The starting design was a nanobody of 113 residues, set against the strands of a bacterial Pleckstrin homology domain-containing protein from Bacillaceae. All structures and binding outcomes described here were estimated by computation, and none was measured.

Target sequence: MRFIAQHPYIKVSRQIKWTEQKIIEEELSLILYEDRIETQFHVHYIRDVWDVSYKSTSAGTGLLYLHTRSGVNAFYVKQNPSQFIDHFIKIKASL

Starting nanobody: EVQLVESGGGVVQPGGSLRLSCVASRIPYPILVMAWYRQTPGNQRDWLATIDIDGDTNYADSVKGRFTVSRDNAKNTVYLQMNSLRPEDTALYYCRDAVNDYWGQGTLVTVSS

Predicted starting complex, target first:
């Protein structure tokens, strides 16, 4: 099925090799469909997502929030997700 | 070896208070968003509260006004202050790094007379 919008998010992990620590950033995607948002591990049906919001924190990072019936899900983003959010708002308004 | 460790659970009478702690170790970056959940046997984990690195909070309706989440960034620690506890608050309580999906092992809270 064709997706409506996509936005990258970052998962950060640590790898230890010999005496060195490496910070590994994995780029993943939030994918918006007509009925759901897909993440690496979860499917969030639009009916259960009452809002998607963005905040730039004092640490200089971007946070995208999914406000769902089951709670708030947060995603570290490096780019402003305004187009992804605009698409979500349009879909939500048409329900 | 990122590890979240909850502590402070125990047995308390109805109307009592407990303060839970969640200590994060070996985190490759500052914890941006931390959340508290609870779980009873045979049920899914229920979201309770979320706090971000700036101290902005959100609460589930079931605990609003009774539970308060706070954080100490210098200690990489998040707290859950639970007041006016009820028997239905009996559960295993978890903290979660909501951005990277790390979970603690849980701390048991029992509210009974």
């Amino acid at each position: 099925m064709r997706f409506i919008a996509q936005h990258p998010y970052i998962k950060v992990s640590r790898q230890i090799k010999w005496t060195e620590q490496k910070i590994i950033e994995e780029e993943l995607s939030l994918i918006l469909y007509e009925d759901r948002i897909e993440t690496q591990f979860h499917v969030h049906y639009i009916r259960d997502v009452w809002d998607v919001s963005y905040k730039s924190t004092s640490a200089g990072t971007g946070l995208l929030y999914l406000h769902t019936r089951s709670g708030v899900n947060a995603f570290y983003v490096k780019q402003n997700p305004s187009q992804f959010i605009d698409h979500f708002i349009k879909i939500k308004a048409s329900l | 070896e990122v590890q979240l460790v909850e502590s402070g659970g125990g047995v308390v009478q109805p109307g009592g208070s407990l303060r839970l702690s969640c200590v994060a170790s070996r985190i490759p970056y500052p914890i941006l968003v931390m959340a508290w959940y609870r779980q009873t046997p045979g049920n899914q984990r229920d979201w309770l509260a979320t706090i971000d690195i700036d101290g902005d909070t959100n609460y589930a309706d079931s605990v609003k006004g009774r539970f308060t989440v706070s954080r100490d960034n210098a200690k990489n620690t998040v707290y859950l202050q639970m007041n006016s506890l009820r028997p239905e608050d009996t559960a295993l309580y978890y903290c979660r790094d909501a951005v990277n999906d790390y979970w603690g092992q849980g701390t048991l809270v029992t509210v009974s007379s």

Residues are numbered sequentially along each chain, not by an antibody scheme. The binder's CDR1 lay across target R14, I23 and V12 and reached a patch around L63. In CDR2, D52, D54 and D56 formed salt bridges with target K55. CDR3 met target A74 and the backbone of V12, while framework W47 rested against target S70, G71 and V72.

The first trial changed D to Y at position 52 and D to P at position 56. Both CDR2 aspartates had paired with target K55, and D52 also hydrogen-bonded to Y65. Per the model, the pair probably lowered affinity, and it was dropped. Y52 lay against target Y65 and V72, while P56 found no steady partner. New hydrogen bonds elsewhere apparently could not repay the lost salt bridges, although neither change was tested alone.

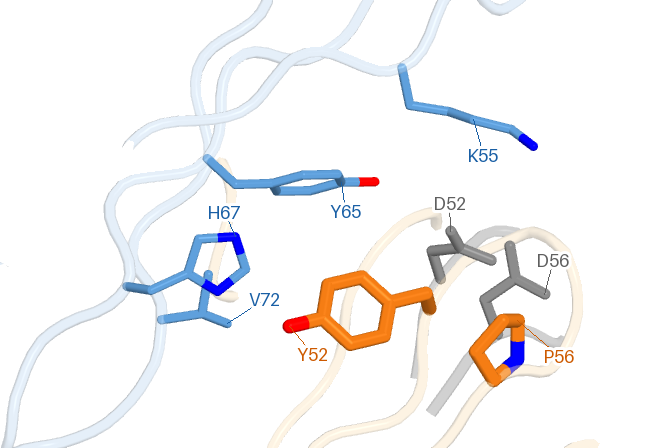
D to Y at 52 and D to P at 56 near target K55, Y65, H67 and V72, with old side chains gray, new ones orange and target residues blue. Throughout, dashed lines are the polar contacts of just the one model drawn; the discussion ignores those that don't recur across predictions.

The second trial changed L to S at position 32 in CDR1, where leucine had touched target T61, L63 and Y76. Following this change, predicted binding was reduced, and leucine stayed. Serine offered only a hydrogen bond to Y76, probably a poor exchange for covering a largely nonpolar patch.

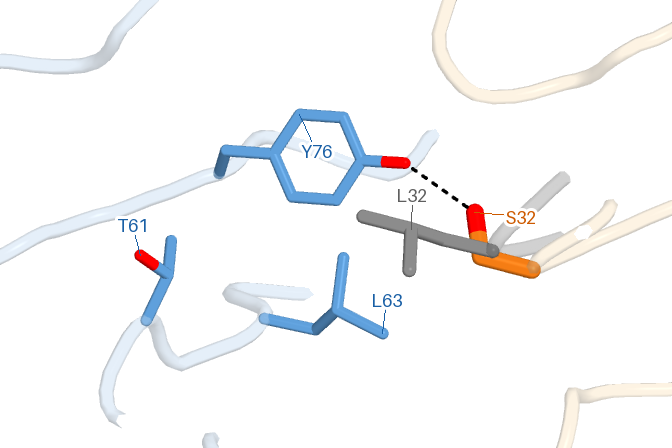
L to S at 32, with target T61, L63 and Y76.

The third trial changed A to N at position 98 in CDR3, where alanine had only grazed target A74. Once asparagine was introduced, the modelled interaction strengthened, and this became the best design so far. N98 hydrogen-bonded to the backbone of target V72, though binder Y29 lost touch with V12. The amide probably helped by satisfying an exposed backbone group on a strand, which a methyl group cannot do.

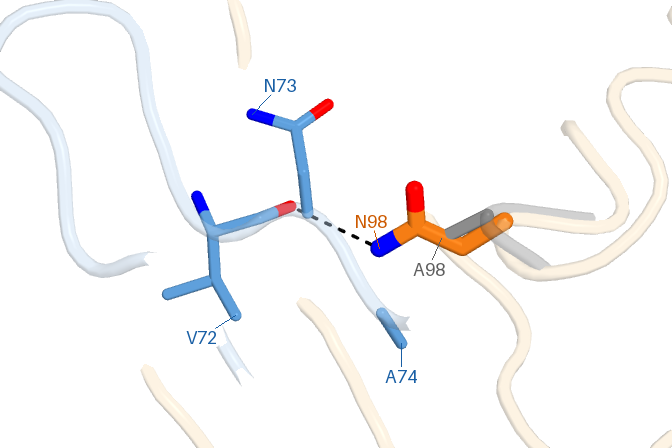
A to N at 98, with target V72, N73 and A74.

The fourth trial changed L to I at position 32, whose leucine now rested on target T61 and L63. Predicted affinity worsened sharply, and the change was discarded. Isoleucine kept L63 but lost T61. It is as hydrophobic as leucine but branches nearer the backbone, so shape seemed to matter here as well as greasiness.

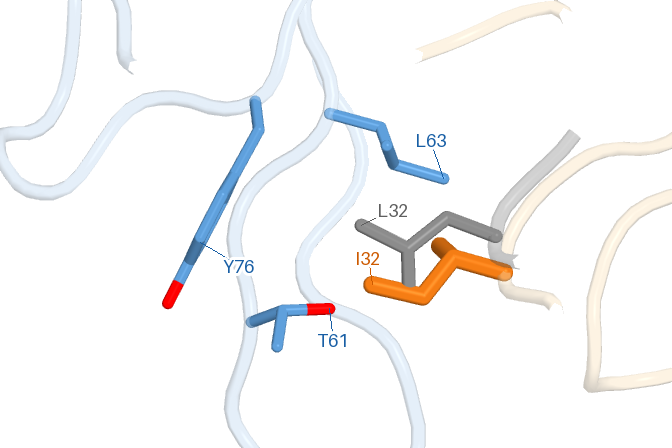
L to I at 32, with target T61, L63 and Y76.

The fifth trial changed R to K at position 26 in CDR1, which had made a backbone hydrogen bond to target R14. The computed outcome was no real change in binding, and arginine was retained. Lysine lay against R14 without that bond, an apparently even trade between two long, positive side chains.

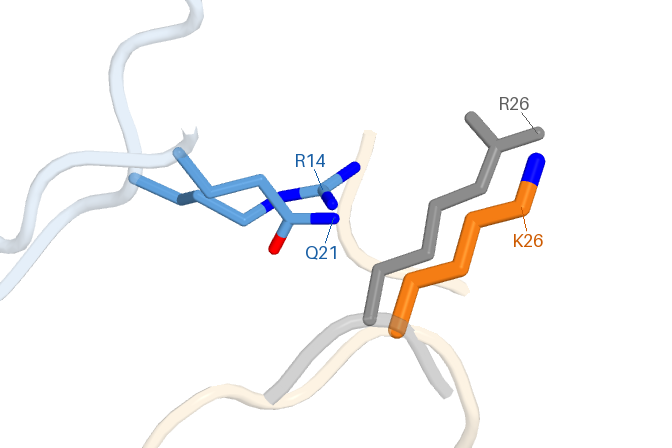
R to K at 26, with target R14 and Q21.

The sixth trial changed R to D at the same position, reversing the charge beside target R14. Per the model, this probably did not alter affinity, and it was not adopted. The backbone hydrogen bond persisted and binder Y29 regained target V12, but no salt bridge formed. Charge at position 26 seemed to count for little.

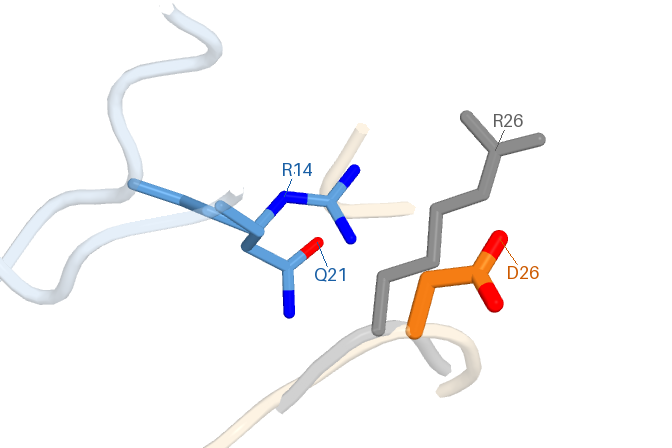
R to D at 26, with target R14 and Q21.

The seventh trial changed V to F at position 33 and D to N at position 54. Binder V33 had nestled against target L63, Y65 and A74, while D54 had paired with K55, touched T57 and hydrogen-bonded to S58. Following these changes, predicted binding was greatly reduced, and both were rejected. The nanobody could no longer be placed reliably on the target. Crowding by the ring or loss of the charge might have been responsible, but the two could not be separated.

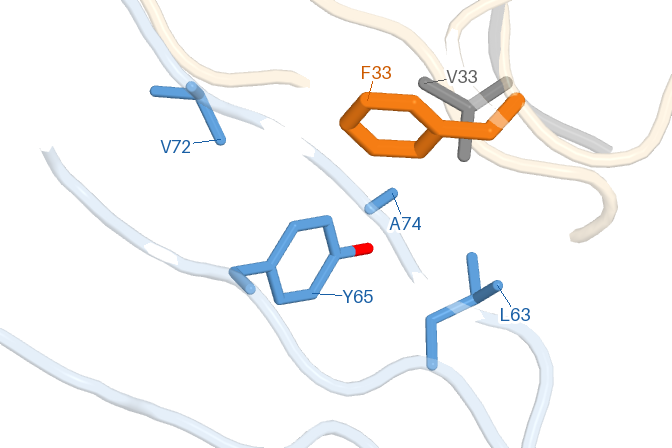
V to F at 33, with target L63, Y65, V72 and A74.

The eighth trial changed Y to K at position 29 and L to I at position 32. The tyrosine had only brushed target V12, and the leucine had touched T61 and L63. With both introduced, the modelled interaction weakened, and neither was kept. K29 came faintly within reach of target E25, and I32 again lost T61. Isoleucine alone had fared worse, so lysine may have softened the loss, perhaps aided by a new hydrogen bond from binder R96 to target N73.

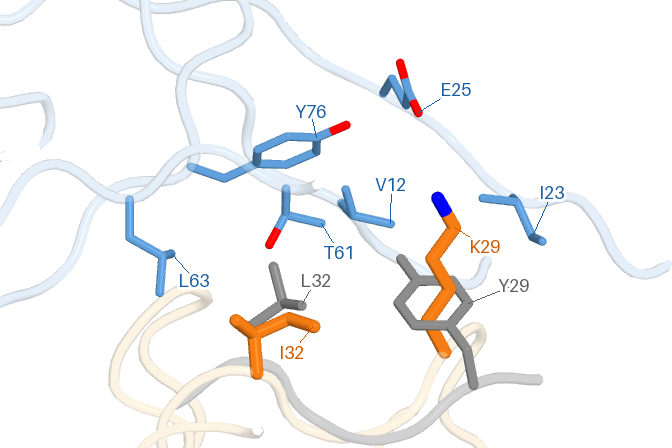
Y to K at 29 and L to I at 32, with target V12, I23, E25, T61, L63 and Y76.

The ninth trial changed L to N at position 32, again replacing the side chain over target T61 and L63. Predicted affinity fell steeply, and leucine remained. Asparagine held no lasting contact. Although it resembles leucine in outline, its polar amide probably suited this patch poorly.

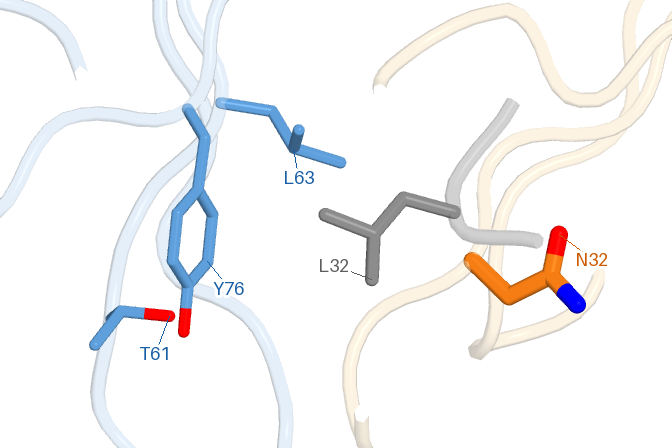
L to N at 32, with target T61, L63 and Y76.

The tenth trial changed N to F at position 58 in CDR2, where asparagine had touched target V72. The outcome was a predicted gain in binding, and F58 joined N98 in the best design so far. The ring spread across target Y65, H67 and V72, while binder V33 gave up Y65 and Y29 regained V12. A broad aromatic face probably covered these ring-bearing and aliphatic residues better than a small amide could.

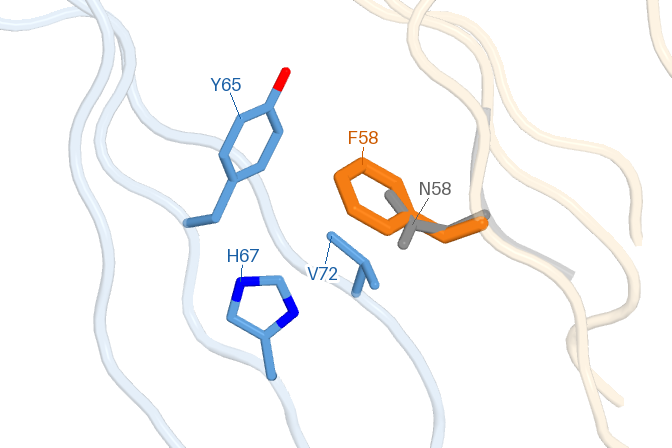
N to F at 58, with target Y65, H67 and V72.

The eleventh trial changed D to P at position 52 and N to T at position 100. D52 had bonded to target K55 and Y65, and N100 in CDR3 had lain against V12 and hydrogen-bonded to its backbone. Per the model, the pair probably lowered affinity a great deal, and it was set aside. P52 and T100 still touched Y65 and V12 respectively, but the polar bonds were gone, and binder I53 and D54 slipped off target T57. Proline may have distorted CDR2, though either change could have contributed.

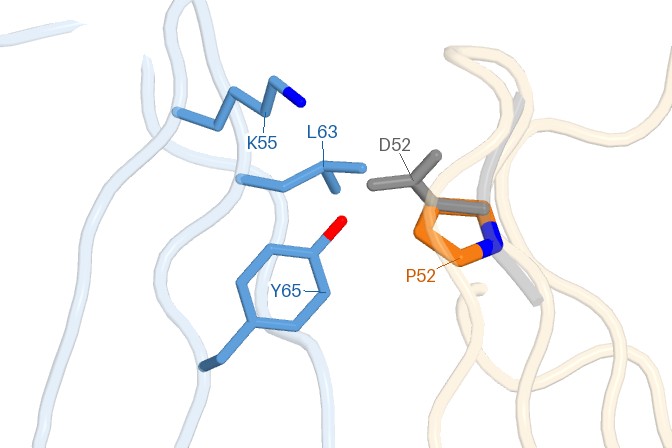
D to P at 52, with target K55, L63 and Y65.

The twelfth trial changed N to L at position 100 alone, replacing the residue bonded to the backbone of target V12. Following this change, computed binding was reduced, so asparagine stayed. Leucine touched V12 without the hydrogen bond, and binder L32 and V99 also lost contacts. The amide probably helped hold the nanobody in register, which nonpolar contact alone could not do.

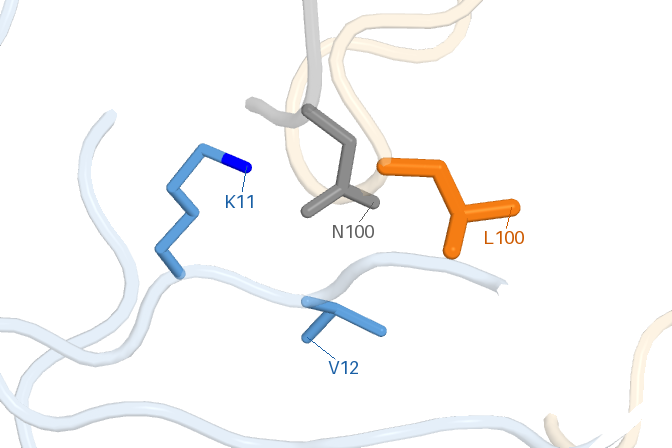
N to L at 100, with target K11 and V12.

The thirteenth trial changed P to S at position 28 in CDR1, where proline had rested against target R14 and I23. With serine in place, the modelled interaction persisted essentially unaltered, and the change was not taken up. Serine merely skimmed target Q21, suggesting that proline's contacts had contributed little.

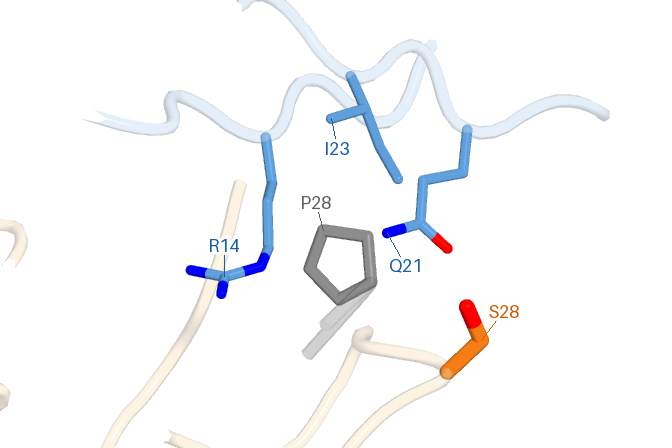
P to S at 28, with target R14, Q21 and I23.

The fourteenth trial changed P to I at position 28 and T to N at position 50. The proline had touched target R14 and I23, and the CDR2 threonine had scarcely reached V72. Predicted affinity improved, and both changes entered the best design so far. I28 added target Q21 to proline's contacts, N50 hydrogen-bonded to the backbone of V72, and binder D54 settled against S58. Wider coverage, the new backbone bond or both could explain the gain.

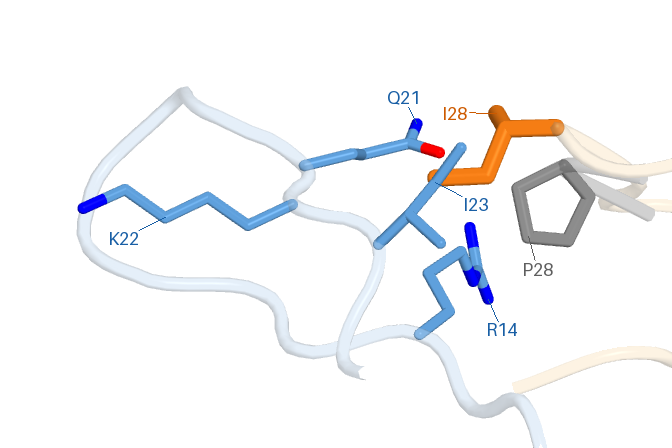
P to I at 28, with target R14, Q21, K22 and I23.

The fifteenth trial changed D to K at position 54, where aspartate had paired with target K55, touched T57 and hydrogen-bonded to both the side chain and backbone of S58. The outcome was a predicted loss of binding, and aspartate was kept. Lysine touched T57 and bonded to its backbone but surrendered K55 and S58. A positive charge was probably unwelcome beside the target's lysine.

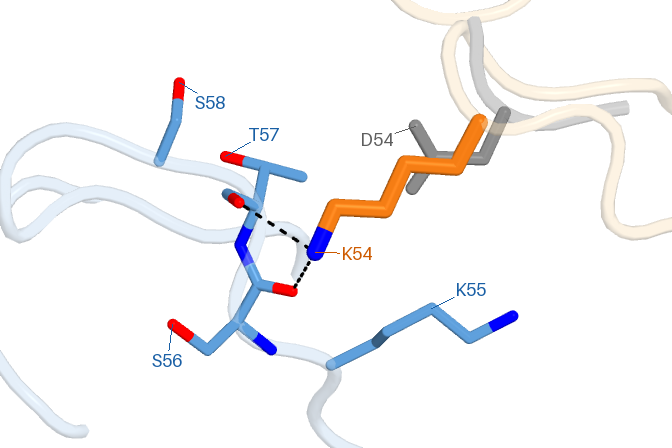
D to K at 54, with target K55, S56, T57 and S58.

The sixteenth trial changed V to M at position 99 in CDR3, where valine had sat against target A74. Per the model, this probably lowered affinity, and valine remained. Methionine reached target L63, A74, F75 and Y76, but the salt bridge between binder D101 and target K11 disappeared. The longer side chain may have displaced the loop, costing more than its extra contacts returned.

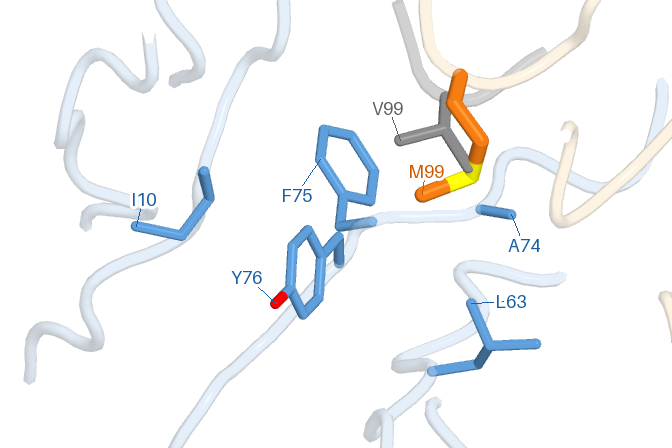
V to M at 99, with target I10, L63, A74, F75 and Y76.

The best design overall came from the fourteenth trial and was predicted to bind far better than the start, with a confidently modelled interface. It carried P to I at position 28, T to N at 50, N to F at 58 and A to N at 98.

Final nanobody: EVQLVESGGGVVQPGGSLRLSCVASRIIYPILVMAWYRQTPGNQRDWLANIDIDGDTFYADSVKGRFTVSRDNAKNTVYLQMNSLRPEDTALYYCRDNVNDYWGQGTLVTVSS

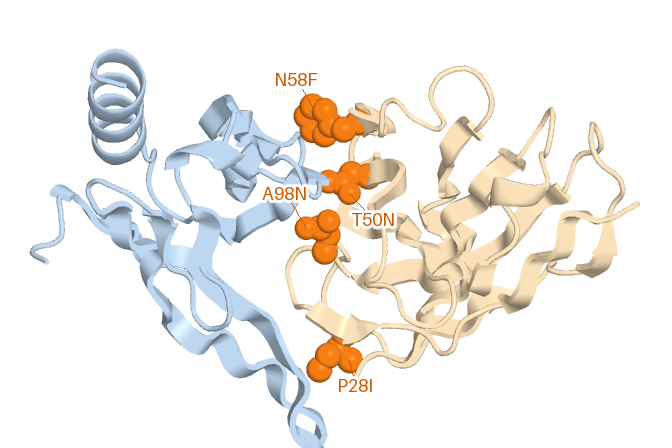
The whole final complex, with the target pale blue, the binder pale orange and the side chains that differ from the start as orange spheres.

For this target, the predictions favored a binder that combined fitted nonpolar side chains with well-placed polar bonds. They favored leucine at position 32 over target T61 and L63, an aromatic ring at 58 against Y65, H67 and V72, and a compact valine at 99 beside A74. Asparagines at 98 and 100 suited the target's backbone at V72 and V12. Aspartate was preferred at 54, by target K55 and S58, and the designs that fared best also kept aspartates at 52 and 56 and valine at 33, though these were altered only in paired changes. Isoleucine at 28 and asparagine at 50 were supported only together, while position 26 tolerated either charge. The predictions argued against polar residues or isoleucine at 32, stripping negative charge from around target K55, trading the backbone hydrogen bond at 100 for nonpolar contact, and lengthening 99 merely to touch more of the target.